User: My target is the bacterial RNA-binding protein KhpA: MEDLLNTLIEPLVSDIKKIAIKRQEQEGGIKFTVNVPKEDIAKVIGKEGKMVKAIKNLLKIRAVKENKFVTLEIEEA

The starting antibody Fv is: VH: EVQLVQSGAEVKKPGSSVKVSCKASGGTSSDYTISWVRQAPGQGLEWMGGILGDFSFKNYAQKFQGRVTITADESTSTAYMELSSLRSEDTAVYYCARQDDDDNTSPSWGQGTLVTVSS VL: NFMLTQPHSVSESPGKTVTISCTRSSGSIIDDSIYWYQQRPGSAPTTVIYRYDKRASGVPDRFSGSIDSSSNSASLTISGLKTEDEADYYCQSYDDDSPNYVFGGGTKLTVL

Backbone model:
Amino acid sequence: MEDLLNTLIEPLVSDIKKIAIKRQEQEGGIKFTVNVPKEDIAKVIGKEGKMVKAIKNLLKIRAVKENKFVTLEIEEA
Amino acid sequence: EVQLVQSGAEVKKPGSSVKVSCKASGGTSSDYTISWVRQAPGQGLEWMGGILGDFSFKNYAQKFQGRVTITADESTSTAYMELSSLRSEDTAVYYCARQDDDDNTSPSWGQGTLVTVSS
Amino acid sequence: NFMLTQPHSVSESPGKTVTISCTRSSGSIIDDSIYWYQQRPGSAPTTVIYRYDKRASGVPDRFSGSIDSSSNSASLTISGLKTEDEADYYCQSYDDDSPNYVFGGGTKLTVL
């Protein structure tokens, strides 16, 4: 799932090296926290949150194959 | 149509914190945005912060950065706003507002929660 | 990073038509949807207009929303004014750059 996140986020940001992905195991699932520089936040979130919602939906599809619940949070680095 | 019911009025001392809840019922969507908006006596509506992108992003107005925390519990359909280091100028009515991910629905507003900060 | 500017107050007689403006300071009014809220004294806000021109459930058709790209503004128009329309009115939009939501300063409508 981290590979999918990196693939989806890379074209949206100015420098993928400044992006940090944290994975946390939770009750029955996985929480991803992505730290994004202020300059790239709007591109990752998209208009009214529509881009990050699409990213989360793709993660959910992948998580169903692994029988897991997934949560995604975007934070300013 | 979603109905939003907020927790009751609170009286707080300066320097303390308050946590206001906003429980949704009647909604059919799992995807929505939540905003917290306050209104001081005789003043306009002031956006404090919100959750976007199916709970993937939280943002706070610069004025409240560092003092406000917005959370949600999906299992109870309840959102929370916590404001710390309260001052007398934080006396206001605090509202939650919710927009479901449905282009044909209008935003819903909670009834408001009066928070009074007095010594 | 934009503001929404509304007149502080407007007044008009019952049965007449009033228009409340909401001017966007930067970027285009067509980039992000405009919402209109009514707040009667002592009450929570309620949605009147969403997505520029759609009336919320239960809102009379004498309430309408519009936009004007040349003045970079949105308008709430209330025809056939009634005394019950006396309230504060707020416009709201989305600031894609921040990202966050932006409210206008509010307009007090008095029905004389």

What is the site like?

Model: It spans helical residues from Ile41 to Lys56, an intervening loop from Gly46 to Gly49, and a strand from Leu72 to Ile74. Numbering is sequential along each chain; antibody residues carry VH or VL, and all others belong to KhpA. Every structure and binding change here is a computational prediction, unconfirmed by experiment.

User: What about VH lysine 58 to proline, VH serine 106 to alanine and VL aspartate 96 to glutamate?

Model: Only VL Asp96 reaches the target, grazing Ala42, Gly46 and Lys47. The design is predicted to bind far worse. No reliable pose emerges, so contacts cannot explain why.

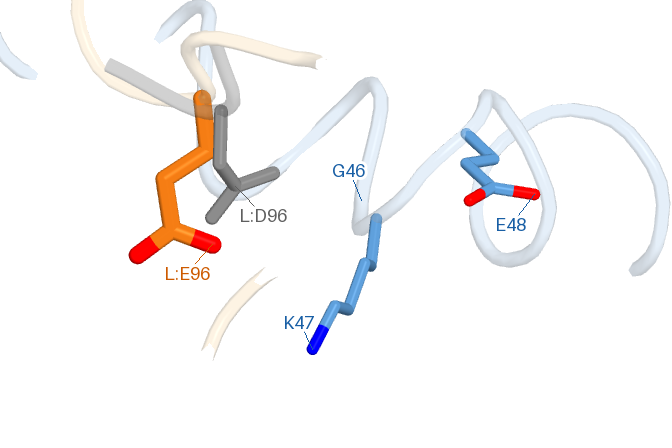
VL aspartate 96 to glutamate near Gly46, Lys47 and Glu48, with the old side chain gray, the new orange and the target blue. The close-ups each come from a single predicted structure, whose polar contacts are dashed; the discussion ignores those that don't recur across predictions.

User: VH phenylalanine 57 to leucine with VL tyrosine 94 to arginine?

Model: VH Phe57 rests against Ile41, Ile45 and Ile74, and VL Tyr94 against Lys47 and Glu48. The pair is predicted to be strongly deleterious. The pose is uncertain, but either aromatic ring may be needed.

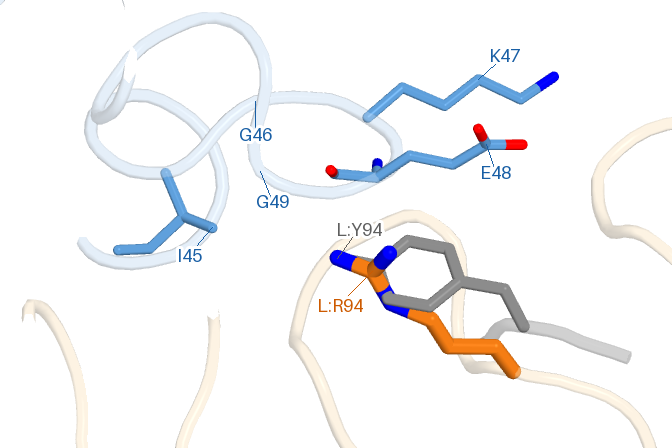
VL tyrosine 94 to arginine near Lys47 and Glu48.

User: VH aspartate 31 to glutamate, VH serine 56 to asparagine, VL serine 33 to asparagine and VL proline 99 to isoleucine?

Model: VH Asp31 pairs with Lys53, and VH Ser56 hydrogen-bonds to the strand's backbone. VL Ser33 grazes Glu48, and VL Pro99 grazes Ile41. This design is expected to enhance affinity and becomes the incumbent, on which subsequent mutations build.

VH Glu31 keeps the salt bridge, VH Asn56 trades the strand bonds for contact with Glu73, VL Asn33 hydrogen-bonds to Glu48, and VL Ile99 covers Ile41 and Ala42. VH Phe55 also settles against Val52 and Lys53. Added nonpolar packing may outweigh the lost bonds, though no mutation is isolated.

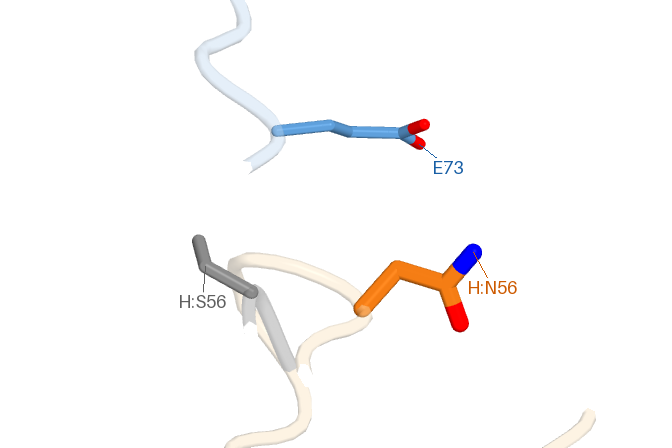
VH serine 56 to asparagine near Glu73, with the old binder overlaid on the new pose.

User: VL aspartate 96 to glutamate alone?

Model: VL Asp96 now forms a salt bridge with Lys47. The mutation is predicted to be beneficial and is kept. Glutamate touches Lys47 without that bridge, while VL Tyr35 and VL Tyr101 engage Glu48 and VL Tyr94 bonds to the Gly46 backbone. The gain may come through these neighbors.

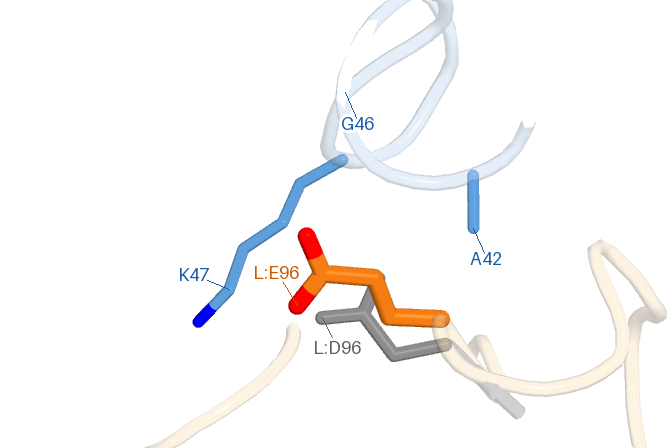
VL aspartate 96 to glutamate near Ala42, Gly46 and Lys47.

User: In VL, isoleucine 30 to alanine, aspartate 31 to glutamate and aspartate 32 to asparagine?

Model: VL Ile30 has no stable contact, VL Asp31 makes a backbone hydrogen bond with Lys47, and VL Asp32 grazes it. Predicted to bind better, this becomes the incumbent. VL Glu31 and VL Glu96 both gain salt bridges to Lys47, plausibly balancing its charge better.

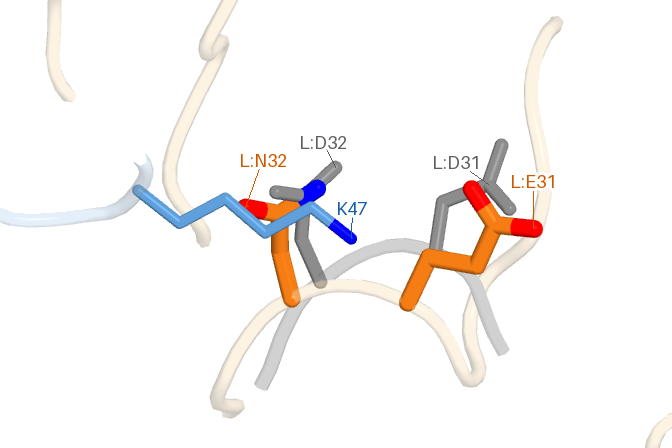
VL aspartate 31 to glutamate and VL aspartate 32 to asparagine near Lys47.

User: In VH, glycine 53 to valine and aspartate 54 to glutamate?

Model: VH Gly53 has no lasting contact; VH Asp54 pairs with Lys56. The design is expected to be a stronger binder, and both mutations stay. Valine adds no contact, but glutamate lies against Lys56 while keeping the bridge, so its extra length may help.

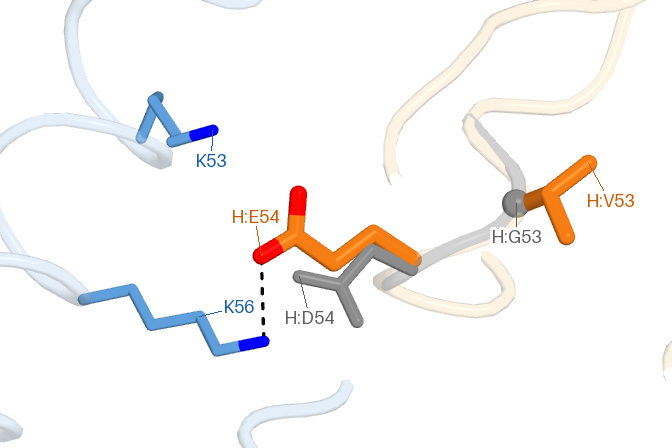
VH aspartate 54 to glutamate and VH glycine 53 to valine near Lys53 and Lys56.

User: VH serine 30 to asparagine, VH glutamine 99 to lysine and VL glutamate 31 to aspartate?

Model: Only VL Glu31 holds the target, at Lys47. The result is superior by the score and becomes the incumbent. VL Asp31 keeps the backbone bond but loses the bridge, and VH Lys99 grazes Glu48. Charge attraction there might help, but the contacts explain little.

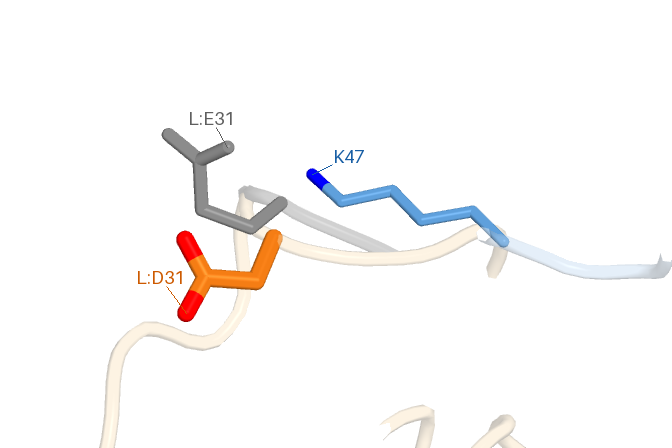
VL glutamate 31 to aspartate near Lys47.

User: In VH, leucine 52 to arginine, phenylalanine 55 to methionine and phenylalanine 57 to alanine?

Model: VH Leu52 skims Ile45, Gly49 and Val52. VH Phe55 lies against Val52, Lys53, Lys56 and Leu72, and VH Phe57 covers the three isoleucines. These mutations are expected to reduce affinity sharply. No dependable pose results, perhaps because a hydrophobic patch loses two rings and receives a charge.

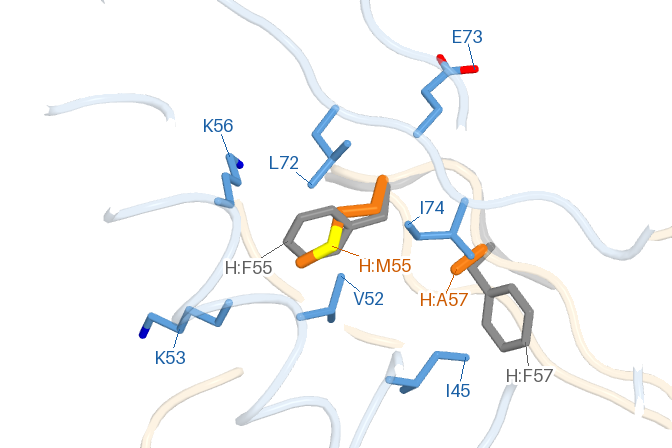
VH phenylalanine 55 to methionine and VH phenylalanine 57 to alanine near Ile45, Val52 and Ile74.

User: In VL, asparagine 33 to serine, glutamate 96 to aspartate and serine 98 to leucine?

Model: VL Asn33 bonds to Glu48, VL Glu96 pairs with Lys47, and VL Ser98 lacks a steady partner. The design is far inferior by the score. Serine still bonds to Glu48 and leucine reaches Ala42, but aspartate only brushes Lys47. VL Tyr35 and VL Tyr94 lose hydrogen bonds, suggesting a loosened grip on the loop.

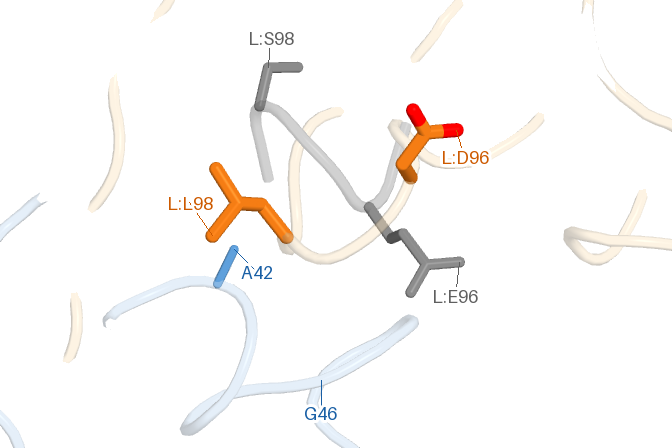
VL serine 98 to leucine and VL glutamate 96 to aspartate near Ala42 and Gly46, with the old binder overlaid on the new pose.

User: VL glutamate 96 to aspartate by itself?

Model: VL Glu96 lies against Lys47 in a salt bridge. Shortening it is predicted to be neutral, so the incumbent stays. Aspartate preserves both interactions; glutamate's earlier advantage apparently depends on its surroundings.

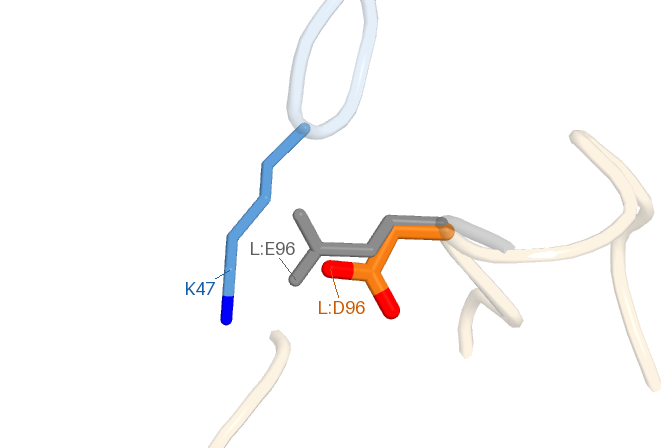
VL glutamate 96 to aspartate near Lys47.

User: VH glutamate 54 to threonine, VH asparagine 56 to arginine and VL tyrosine 101 to lysine?

Model: VH Glu54 bridges Lys53 and Lys56, VH Asn56 touches Glu73, and VL Tyr101 bonds to Glu48. A much weaker binder is expected. Arginine gains a salt bridge to Glu73, but threonine loses both bridges and lysine leaves Glu48, which probably costs more.

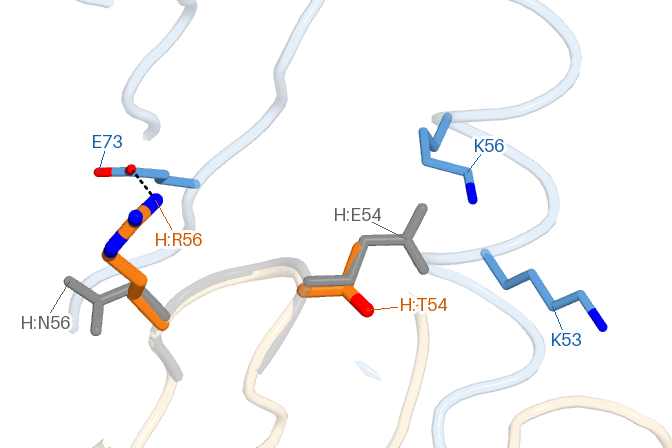
VH glutamate 54 to threonine and VH asparagine 56 to arginine near Lys53, Lys56 and Glu73.

User: VH glutamate 54 to aspartate, VL aspartate 31 to isoleucine and VL aspartate 97 to lysine?

Model: VH Glu54 holds its two lysines, VL Asp31 bonds to Lys47, and VL Asp97 grazes Ala42. This is predicted to bind worse. VH Asp54 bridges only Lys56, and although VL Ile31 keeps the backbone bond, VL Glu96 loses its bridge. Poorer charge pairing is a likely cause.

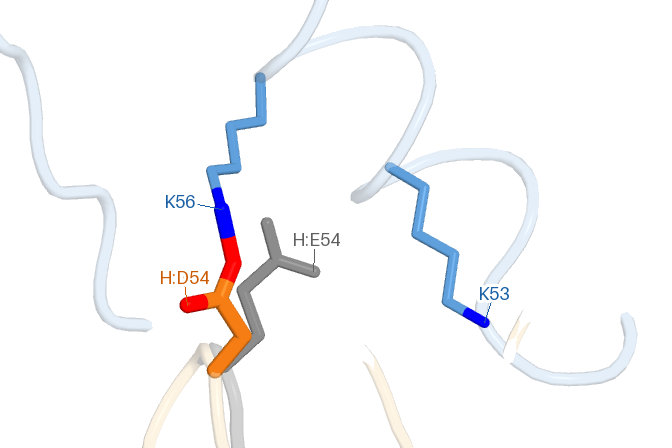
VH glutamate 54 to aspartate near Lys53 and Lys56.

User: VH glutamate 54 to asparagine, VL aspartate 31 to isoleucine and VL isoleucine 99 to leucine?

Model: The first two engage those same lysines, while VL Ile99 covers Ile41, Ala42 and Ile45. The combination is predicted to be highly deleterious. Uncharged asparagine forms no salt bridges and leucine misses Ile41; either loss could matter.

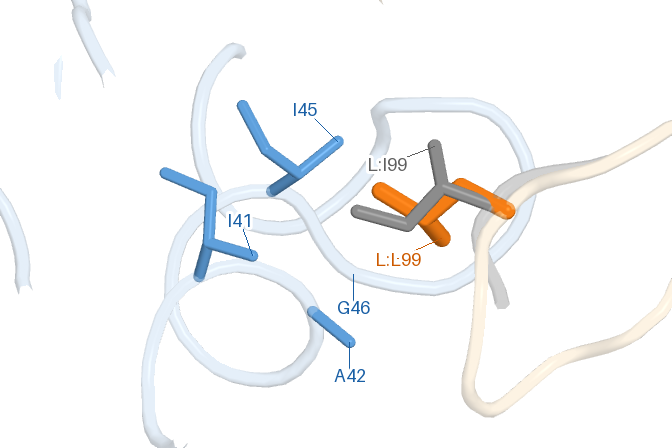
VL isoleucine 99 to leucine near Ile41, Ala42 and Ile45.

User: VH serine 29 to asparagine, VH aspartate 103 to glutamate and VL asparagine 100 to glutamine?

Model: Only VH Asp103 has a steady partner, Lys50. Affinity is expected to be about unchanged, and the incumbent remains. Glutamate merely brushes Lys50, suggesting that this salt bridge is dispensable.

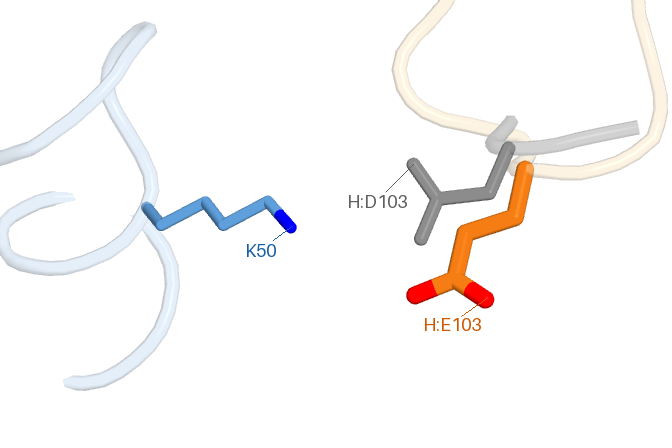
VH aspartate 103 to glutamate near Lys50.

User: VH leucine 52 to methionine, VH phenylalanine 55 to tryptophan and VL aspartate 31 to glutamate?

Model: VH Leu52 skims Ile45, VH Phe55 sits between helix and strand, and VL Asp31 bonds to Lys47. Much worse binding is predicted. Methionine presses against Ile45 and tryptophan retains the ring's contacts, yet VH Glu54, VL Tyr35 and VL Glu96 each lose an interaction. Extra bulk may shift the interface.

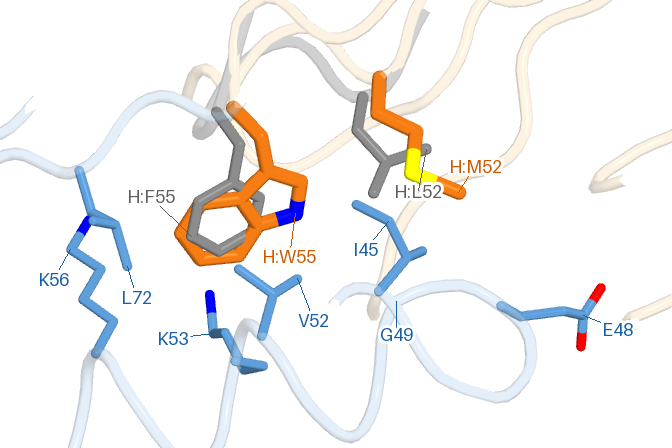
VH phenylalanine 55 to tryptophan and VH leucine 52 to methionine near Ile45, Val52 and Lys56.

User: VH phenylalanine 57 to methionine, VL asparagine 33 to histidine and VL glutamate 96 to methionine?

Model: These touch the three isoleucines, Glu48 and Lys47, respectively. The design is expected to reduce affinity greatly. Histidine still bonds to Glu48, but VH Met57 misses Ile45, VL Met96 leaves Lys47, and VL Tyr35 releases Glu48. Both the hydrophobic patch and the loop seem less well held.

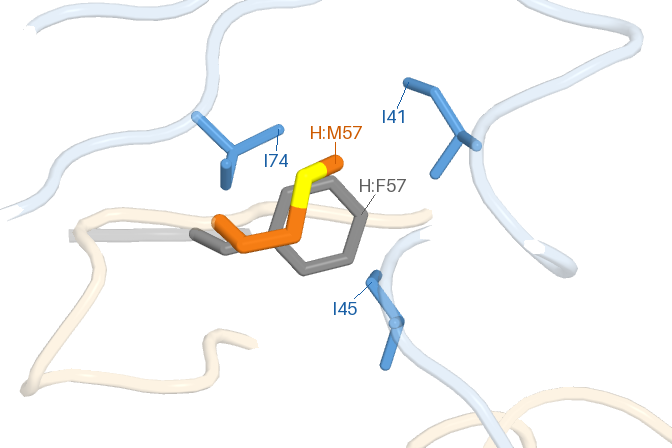
VH phenylalanine 57 to methionine near Ile41, Ile45 and Ile74.

User: VH glutamate 31 to tryptophan, VH phenylalanine 55 to lysine and VL asparagine 33 to arginine?

Model: VH Glu31 pairs with Lys53, VH Phe55 nestles against Val52 and Leu72, and VL Asn33 bonds to Glu48. This is expected to be a far weaker binder. The pose is unresolved; added positive charge probably suits this lysine-rich surface poorly.

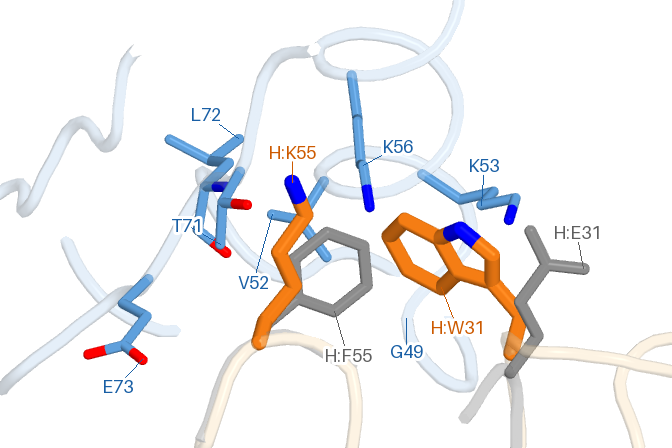
VH phenylalanine 55 to lysine and VH glutamate 31 to tryptophan near Val52, Lys53 and Lys56, with the variant overlaid on the earlier pose.

User: Which design is best overall?

Model: The incumbent, established by the design that introduces VH Lys99, is predicted to bind far better than the start, with a confidently modelled interface: VH: EVQLVQSGAEVKKPGSSVKVSCKASGGTSNEYTISWVRQAPGQGLEWMGGILVEFNFKNYAQKFQGRVTITADESTSTAYMELSSLRSEDTAVYYCARKDDDDNTSPSWGQGTLVTVSS VL: NFMLTQPHSVSESPGKTVTISCTRSSGSIADNNIYWYQQRPGSAPTTVIYRYDKRASGVPDRFSGSIDSSSNSASLTISGLKTEDEADYYCQSYDEDSINYVFGGGTKLTVL

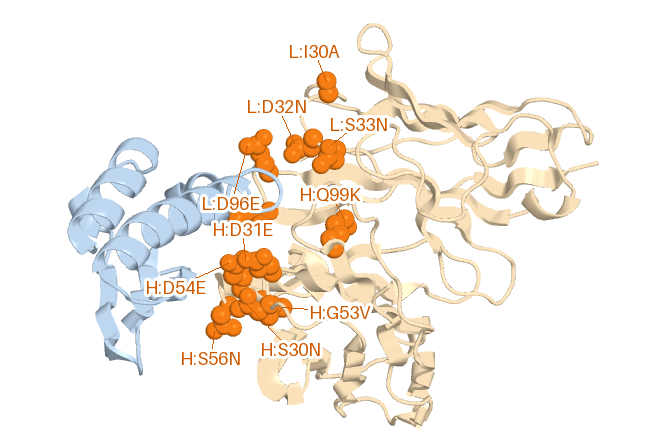
The final complex, with the target pale blue, the binder pale orange and side chains that differ from the start as orange spheres.

User: What does KhpA want from a binder?

Model: The predictions favor a hydrophobic center: VH Phe55 between helix and strand, its backbone bonded to Ile74, with VH Phe57 and VL Ile99 over Ile41 and Ile45. Around it they favor acids facing lysines: VH Glu54 reaching Lys53 and Lys56, VH Glu31 and VH Asp101 at Lys53, and either acid at VL 96 for Lys47. The loop is held by hydrogen bonds from VL Asn33, VL Tyr35 and VL Tyr101 to Glu48, and from VL Tyr94 to Gly46.

Most mutations come in groups, so individual roles are inferred. Still, the predictions argue against shrinking or enlarging the central rings, replacing the loop-binding tyrosines with basic residues, or removing the acids that pair with Lys47, Lys53 and Lys56.